Engineer: The surface this nanobody covers is mostly helical, with a short loop and a mix of hydrophobic and charged side chains. It belongs to a DUF6247 family protein from Nocardiopsis.

Target: MGEPLFDEPGRALIEQPPPNVAALRAAVAQIAPSRLPEFHSHLAEATTNAESTGSLAPIRAFTHHWSTVVAITRFPERESRLRELEAVVDSGSPDSRAAIKEIQALLAQAETDAGL

Starting nanobody: QVQLQESGGGLVQAGGSLRLSCAASGSISSHTFMGWYRQAPGKQRELLASINSRGRTLYADSVKDRFTISRDNAKNTVYLQINSLKPEDTAVYYCNSLTFNEDGPAAEYWGQGTQVTVSS

This is the structural model for those sequences.
Amino acid sequence: MGEPLFDEPGRALIEQPPPNVAALRAAVAQIAPSRLPEFHSHLAEATTNAESTGSLAPIRAFTHHWSTVVAITRFPERESRLRELEAVVDSGSPDSRAAIKEIQALLAQAETDAGL
Amino acid sequence: QVQLQESGGGLVQAGGSLRLSCAASGSISSHTFMGWYRQAPGKQRELLASINSRGRTLYADSVKDRFTISRDNAKNTVYLQINSLKPEDTAVYYCNSLTFNEDGPAAEYWGQGTQVTVSS
């Protein structure tokens, strides 16, 4: 059985949402509902910080972070690969150099996919 | 959330030594990995050394006999001792952090860099 190579992107669970709170909440609710409490807690903190500083910067940081999370999570094979690479680096394996480079590439691709 | 501040760079004569420091502040998880990179003009940034949360180290072959990475977890600081410096070691040296947590993807942070210039 000839499956595509493991490095090929699989089918995304959802399209990448636009970087706003409502769209990101809907995405998280759909593909990673167990993370909704974290999402809401972070949003409350970002909102409080925006109010106290009079700046939208905390909200933009919030949407940047969660857009990146969704960009990774929407591809189950990419999220699984990232966890595997984290374990390689954590173990101190001789493969750690290559693993670090791949982690960095995955994070960079997630930001690109999110339009960041 | 994490800020990295490098220090210890400067001008040094060939054969000399410097100790670079990278102080981390902000939210630091127990799974933080720290590394040192350098970038010379016109070259790609290269990983020199890294240290994981348990103290395990990794070195580039080009520097493994001359550079030593260490960390002081109480101060959230990572050091790079750079010995037997050569003019080709002239570069901006950057601290990097890969922060992991139990229920989220990695986050990457960079410092602003510190210049090391080695004169012949």
């Amino acid at each position: 059985m000839g499956e595509p190579l493991f490095d090929e992107p699989g089918r995304a669970l959802i399209e990448q949402p636009p970087p706003n709170v409502a769209a990101l909440r809907a995405a998280v609710a759909q593909i990673a509902p167990s993370r909704l409490p974290e999402f809401h807690s972070h949003l409350a903190e970002a909102t409080t910080n925006a109010e106290s500083t009079g700046s939208l910067a905390p909200i933009r940081a919030f949407t940047h972070h969660w857009s990146t999370v969704v960009a990774i999570t929407r591809f189950p094979e990419r999220e699984s690969r990232l966890r595997e690479l984290e374990a390689v680096v954590d173990s101190g394996s001789p493969d750690s150099r290559a693993a670090i480079k791949e982690i960095q590439a995955l994070l960079a691709q997630a930001e690109t996919d999110a339009g960041l | 959330q994490v800020q990295l501040q490098e220090s210890g760079g400067g001008l040094v004569q060939a054969g000399g030594s410097l100790r670079l420091s990278c102080a981390a502040s902000g939210s630091i998880s127990s799974h933080t990995f720290m590394g040192w990179y350098r970038q010379a003009p016109g070259k790609q940034r290269e990983l020199l050394a890294s240290i994981n949360s348990r103290g395990r180290t990794l070195y580039a072959d080009s520097v493994k006999d001359r550079f030593t990475i260490s960390r002081d977890n109480a101060k959230n600081t990572v050091y790079l001792q750079i010995n037997s410096l050569k003019p080709e070691d002239t570069a901006v040296y950057y601290c990097n952090s890969l922060t992991f947590n139990e229920d989220g993807p990695a986050a990457e942070y960079w410092g602003q860099g510190t210049q090391v210039t080695v004169s012949s």

Analyst: Every structure and every shift in binding here is computed, with no measurement to confirm it. Numbering runs sequentially along each chain, without an antibody scheme. Each mutant is built on and compared with the best design so far, the incumbent.

Engineer: Does mutating the binder's phenylalanine 100 to tyrosine leave binding intact?

Analyst: No, it is predicted to impair binding severely. Phe100, in CDR3, rests against the target's Glu86 and Ile103, while the mutant has no reliable docked arrangement. Tyrosine adds only a hydroxyl, so the site may lack room or a partner for that polar group.

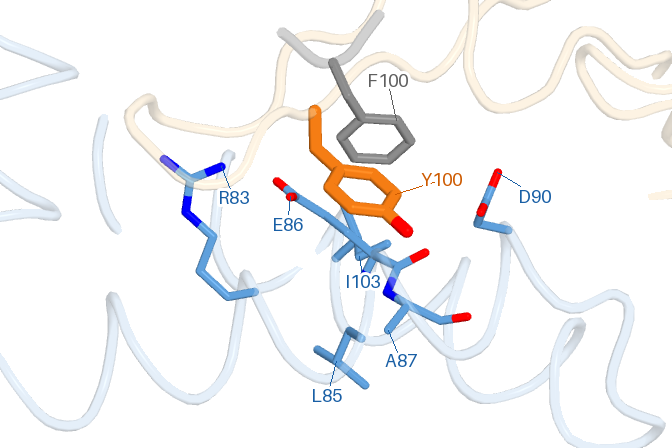
Phenylalanine 100 (gray) to tyrosine (orange), overlaid on the earlier pose, with target residues including Glu86 and Ile103 in blue. Only one of the repeated predictions is pictured each time, with dashes for its possible hydrogen bonds; a bond that most other predictions lack is treated as absent in the text.

Engineer: Is leucine 98 to alanine worth making?

Analyst: Probably not; binding is predicted to fall. This CDR3 leucine lies against the target's Ile103, and with alanine the binder's placement is uncertain. A lone methyl probably leaves a gap in the hydrophobic contact.

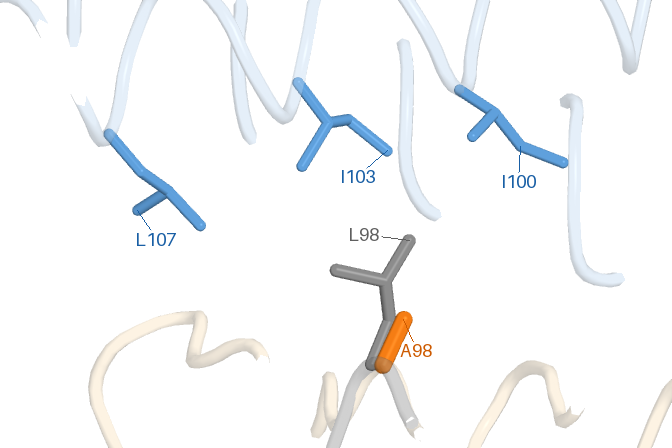
Leucine 98 to alanine, overlaid on the earlier pose, near target Ile100, Ile103 and Leu107.

Engineer: Will the target be bound less tightly after phenylalanine 33 to arginine and tyrosine 59 to tryptophan?

Analyst: Yes, far less tightly, by prediction. Phe33 in CDR1 covers target Val89, while Tyr59 in CDR2 only grazes target Arg97. No convincing complex emerges for the mutant. A charge against valine is a plausible cause, but the two mutations cannot be separated.

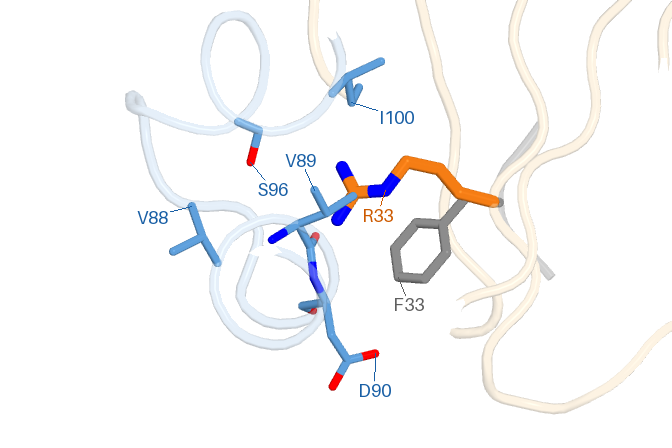
Phenylalanine 33 to arginine, overlaid on the earlier pose, near target Val89 and Ile100.

Engineer: Is serine 53 to alanine an upgrade or a downgrade?

Analyst: Neither; the prediction is a sideways move. This CDR2 serine brushes target Asp90, and alanine makes no lasting contact, so the hydroxyl seems to contribute little. The starting design remains the incumbent.

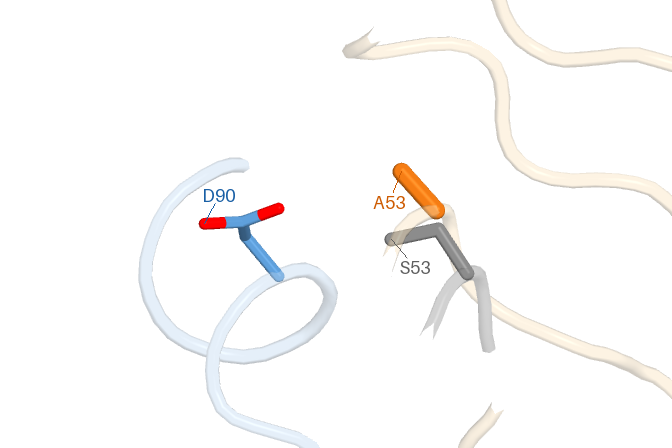
Serine 53 to alanine, beside target Asp90.

Engineer: Does the proline 105 to arginine mutant hold on to the target more tightly?

Analyst: Seemingly not; its predicted grip loosens greatly. Pro105 in CDR3 sits on target Val69 and Ile72, and with arginine the binder finds no dependable placement. A long, charged side chain is probably a poor match for this hydrophobic patch.

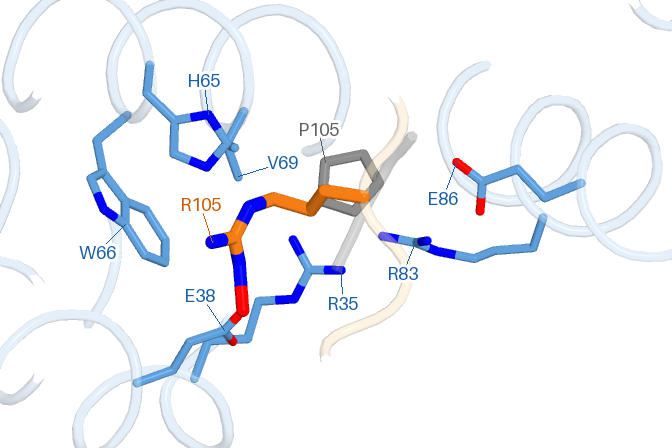
Proline 105 to arginine, near target Arg35, Glu38, His65 and Val69.

Engineer: Do phenylalanine 33 to valine and leucine 58 to asparagine leave binding intact?

Analyst: Yes, and they are predicted to improve it, so both carry forward. Val33 keeps the hydrophobic contact with target Val89. In CDR2, Leu58 leans on target Arg97, whereas Asn58 lightly skirts the target from Gly92 to Arg97. The binder's Leu47 gains contact with target Ile100, though its Arg56 loses a hydrogen bond to the target's Ser91 backbone. Smaller side chains may let the surfaces settle together, but neither mutation can take the credit alone.

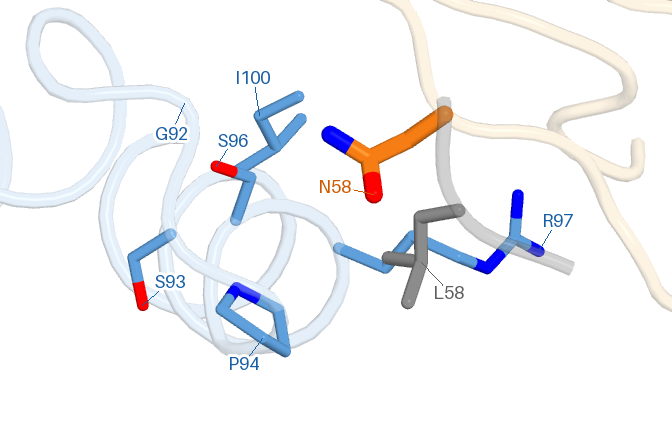
Leucine 58 to asparagine, near target Gly92, Pro94, Ser96 and Arg97.

Engineer: What about histidine 31 to lysine with arginine 56 to tyrosine? Worth it?

Analyst: Probably, yes. A gain in binding is predicted, so both join the incumbent. In CDR1, His31 scarcely reaches target Asp90, and Lys31 has no steady partner in this model. In CDR2, Arg56 contacts target Gly92, while Tyr56 covers both Ser91 and Gly92. The binder's Asn58 also settles against target Arg97. A flat ring may suit the exposed backbone around glycine, although the gain belongs to the pair.

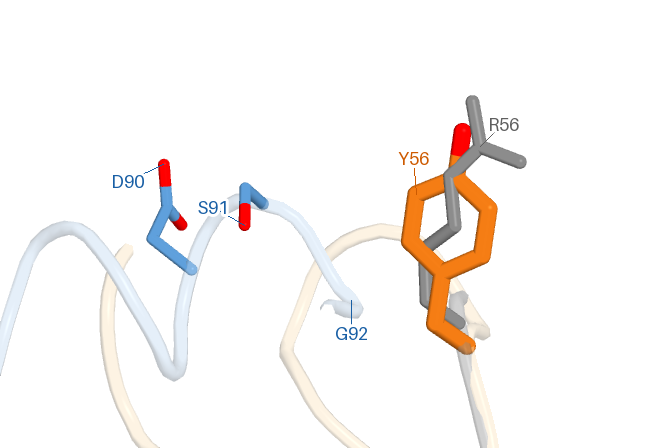
Arginine 56 to tyrosine, beside target Asp90, Ser91 and Gly92.

Engineer: Will the target be bound less tightly after asparagine 52 to tryptophan with alanine 107 to threonine?

Analyst: Yes, much less tightly in the prediction. Asn52 in CDR2 hydrogen-bonds to the backbone of target Val89 and Asp90, and tryptophan lies against them without those bonds. Thr107 in CDR3 meets target His65 more fully than alanine does, but the binder's Val33, Asn58 and Leu98 all lose contacts. I suspect the bulky ring displaces its neighbours, though threonine may contribute.

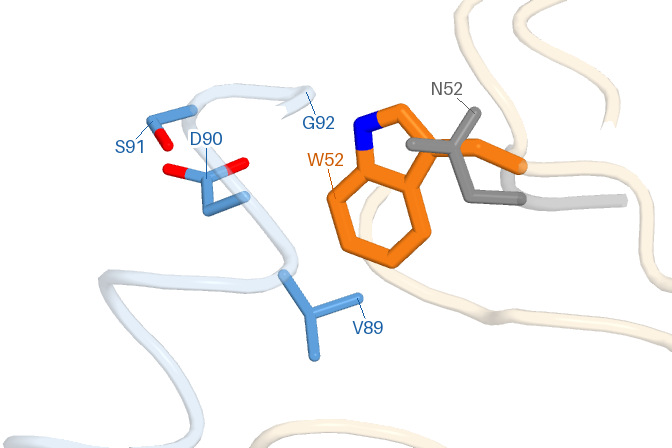
Asparagine 52 to tryptophan, near target Val89 and Asp90.

Engineer: For binding, is proline 105 to phenylalanine an upgrade or a downgrade?

Analyst: A large predicted upgrade, making this the incumbent. Where Pro105 sits on target Val69 and Ile72, Phe105 lies against target His65 and Leu107, and its backbone hydrogen-bonds to target Arg35. Elsewhere, the binder's Asn58, Ala60 and Phe100 gain contacts with target Ser96, Arg97 and Leu82, respectively, while its Leu98 leaves target Ile100 and its Phe100 leaves target Val89. The ring probably fills a hydrophobic hollow that arginine does not suit, and removing proline may free the backbone to adjust.

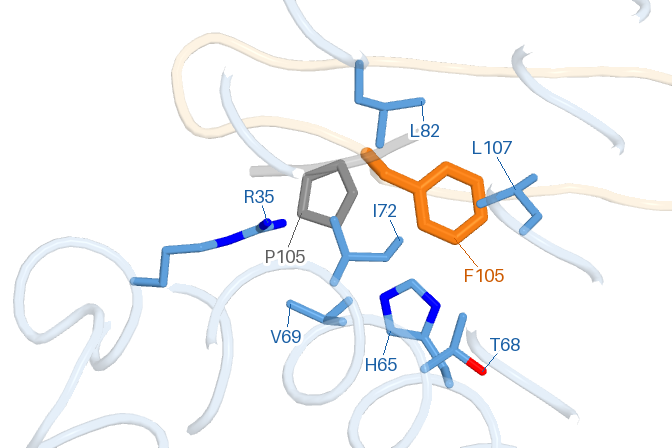
Proline 105 to phenylalanine, among target Arg35, His65, Val69 and Leu107.

Engineer: Does arginine 54 to lysine give a tighter hold?

Analyst: Seemingly not; the modelled grip is similar, so arginine stays. Arg54 in CDR2 hydrogen-bonds to the backbone of target Asp90, while lysine forms a salt bridge with its side chain. One polar interaction apparently compensates for the other.

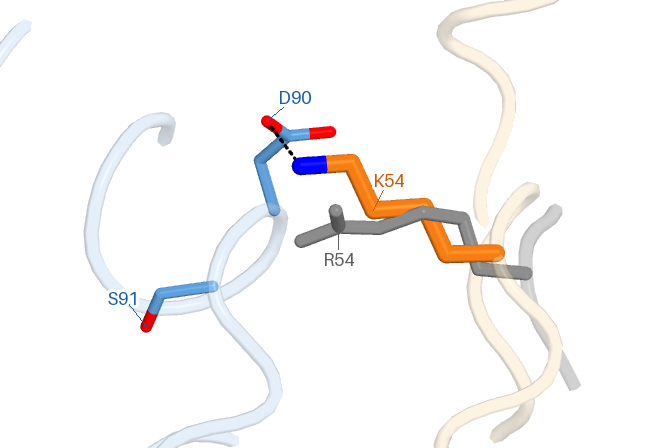
Arginine 54 to lysine, beside target Asp90 and Ser91.

Engineer: Does binding survive lysine 31 to arginine with serine 50 to histidine?

Analyst: Yes, it is predicted to be essentially untouched, and neither is kept. In the incumbent, Lys31 now forms a salt bridge with target Glu86, which arginine preserves. Ser50 in CDR2 just reaches target Ile100, whereas histidine contacts target Ser96, Arg97 and Ile100 and hydrogen-bonds to Ser96. However, the binder's Asn58 and Ala60 lose their contacts with that stretch, which may cancel the benefit.

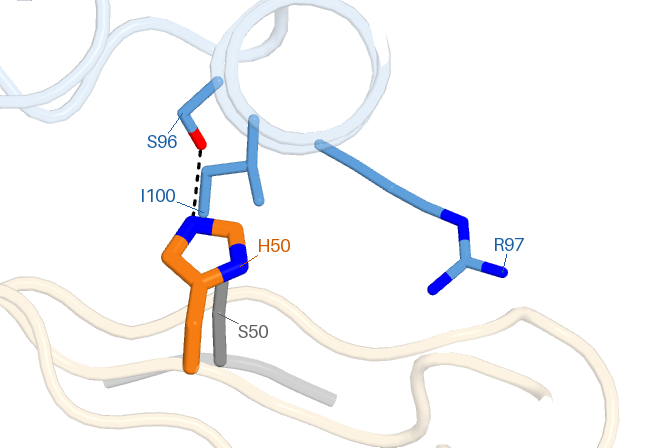
Serine 50 to histidine, near target Ser96, Arg97 and Ile100.

Engineer: Is asparagine 52 to glutamine together with phenylalanine 100 to tyrosine worthwhile?

Analyst: Probably not; a large drop in binding is expected. The incumbent's Asn52 bonds to the target backbone at Val89 and Asp90, and its Phe100 nestles among target Leu82, Glu86 and Ile103. The mutant cannot be placed with confidence. Tyrosine alone is already damaging in the starting design, so it may explain this loss, leaving glutamine's effect unknown.

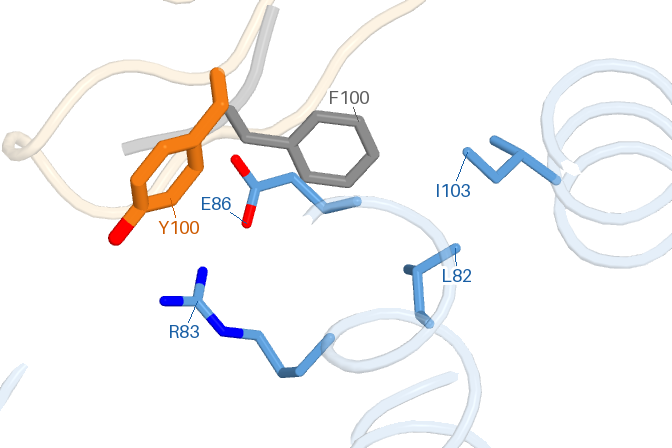
Phenylalanine 100 to tyrosine, overlaid on the earlier pose, near target Leu82, Glu86 and Ile103.

Engineer: Will the target be held less tightly after serine 50 to glutamate plus leucine 98 to threonine?

Analyst: Yes, far less tightly, according to the prediction. Ser50 lies at the edge of target Ile100 and Leu98 against target Ile103, and the mutant yields no dependable complex. Both mutations bring polarity toward hydrophobic side chains, where shedding water is probably costly, and either could be responsible.

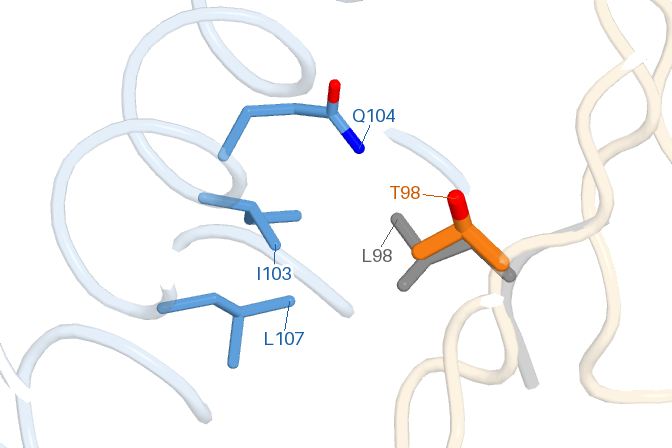
Leucine 98 to threonine, overlaid on the earlier pose, near target Ile103, Gln104 and Leu107.

Engineer: Is glycine 104 to glutamate an upgrade or a downgrade?

Analyst: A predicted downgrade. This CDR3 glycine skims target Arg35, Glu79 and Arg83. Glutamate gains a salt bridge with Arg35, and the binder's Phe105 picks up target Val69 and Ile72. But the binder's Ala60 and Phe100 part from target Arg97 and Leu82, and its Glu102 backbone loses a hydrogen bond to target Arg83. The new charge pair may come at the expense of a loop shape that glycine allows.

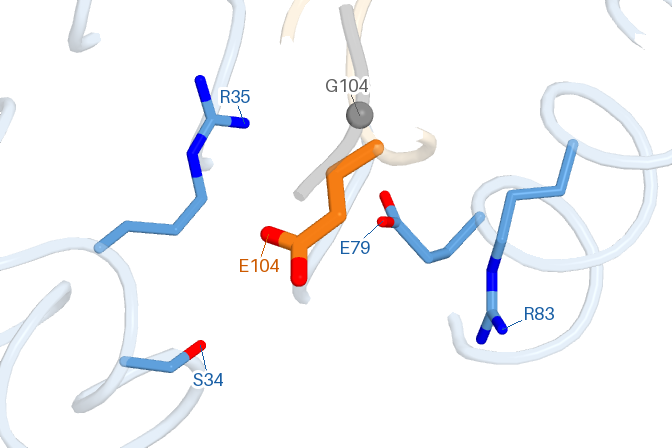
Glycine 104 to glutamate, near target Arg35, Glu79 and Arg83.

Engineer: Does the mutant with tyrosine 59 to phenylalanine and phenylalanine 105 to leucine hold on more tightly?

Analyst: Seemingly not; its computed grip loosens. Either ring at binder position 59 only grazes target Arg97. Leu105 makes just glancing contacts, losing phenylalanine's close fit against target His65 and Leu107 and the backbone bond to target Arg35. That points to leucine underfilling the site, without isolating it as the cause.

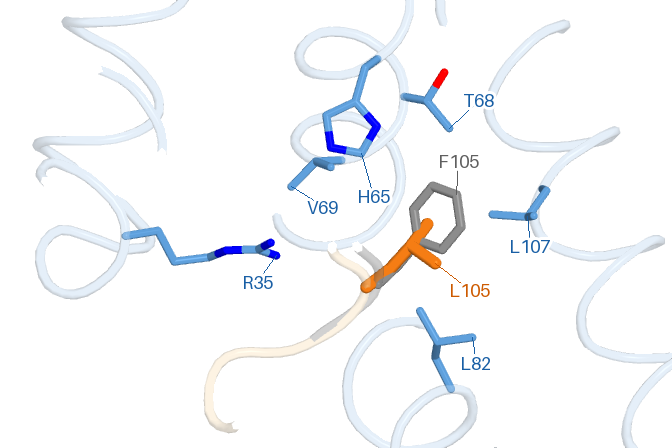
Phenylalanine 105 to leucine, among target Arg35, His65 and Leu107.

Engineer: Does glutamate 108 to glutamine leave binding intact?

Analyst: Yes, essentially unchanged as modelled, so glutamate stays. Both side chains hydrogen-bond from CDR3 to target Gln104, suggesting that this contact does not need a charge.

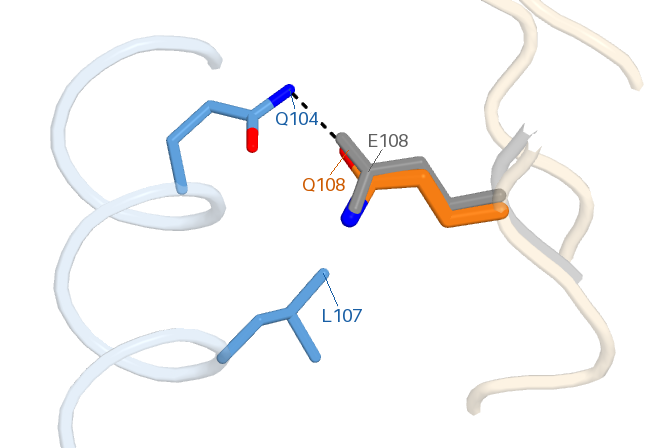
Glutamate 108 to glutamine, beside target Gln104 and Leu107.

Engineer: Is asparagine 58 to arginine with aspartate 103 to threonine worth it?

Analyst: Probably not; binding is predicted to fall sharply. Asn58 rests on target Ser96, and Asp103 in CDR3 contacts target Arg35 while sitting near the like charge of target Glu38. Removing that repulsion might seem helpful, yet the mutant has no trustworthy binding position. The new arginine could be repelled by target Arg97, or the aspartate could matter to Arg35; the contacts do not settle it.

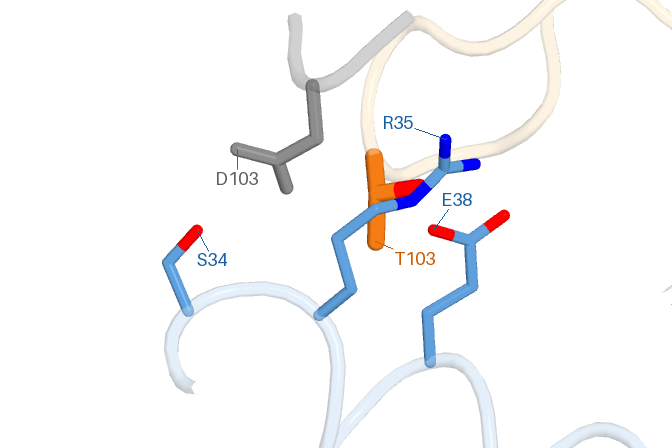
Aspartate 103 to threonine, overlaid on the earlier pose, near target Ser34, Arg35 and Glu38.

Engineer: Will the target be bound less tightly after glutamate 102 to lysine with phenylalanine 105 to isoleucine?

Analyst: Yes, weaker binding is predicted. In CDR3, Lys102 loses glutamate's backbone hydrogen bond to target Arg83. Ile105 contacts target Arg35, Val69 and Ile72, giving up phenylalanine's fit against His65 and Leu107. The binder's Leu98 regains target Ile100, but its Ala60 and Phe100 lose contacts, and its Ala106 loses a backbone bond to target His65. The loop seems to sit differently, and either mutation may contribute.

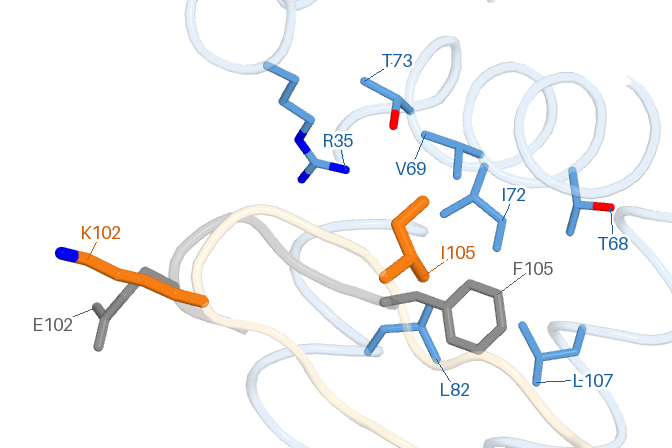
Phenylalanine 105 to isoleucine and glutamate 102 to lysine, with target Arg35, Val69, Ile72 and Leu82.

Engineer: Which design comes out best overall?

Analyst: The one carrying histidine 31 to lysine, phenylalanine 33 to valine, arginine 56 to tyrosine, leucine 58 to asparagine and proline 105 to phenylalanine. It is predicted to bind far better than the start, with a confidently modelled interface.

Final nanobody: QVQLQESGGGLVQAGGSLRLSCAASGSISSKTVMGWYRQAPGKQRELLASINSRGYTNYADSVKDRFTISRDNAKNTVYLQINSLKPEDTAVYYCNSLTFNEDGFAAEYWGQGTQVTVSS

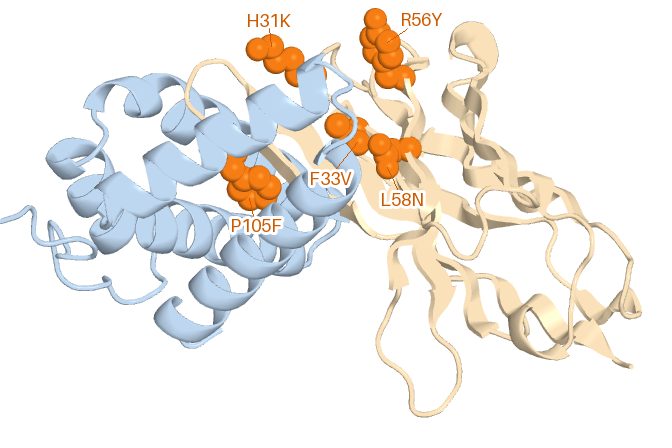
The final complex, with the target pale blue, the binder pale orange and side chains that differ from the start as orange spheres.

Engineer: So what does this target want from a binder?

Analyst: The predictions favor a hydrophobic core in CDR3: Leu98 and Phe100 against target Ile103, and Phe105, the clearest single gain, against target His65 and Leu107. Around target Val89 to Ser96, they favor a compact hydrophobic Val33 paired with a small polar Asn58, backbone hydrogen bonds from Asn52, and an aromatic Tyr56, whose benefit appears only together with Lys31. Binder positions 53, 54 and 108 tolerate conservative changes.

They disfavor a hydroxyl on the binder's ring at 100, alanine at 98, arginine at 105 and glutamate in place of Gly104. Paired mutations also caution, less conclusively, against bulk at 52, aliphatic replacements for Phe105 and charges facing target Val89 or Ile100. An added contact is not expected to help when it costs the fit of the surrounding interface.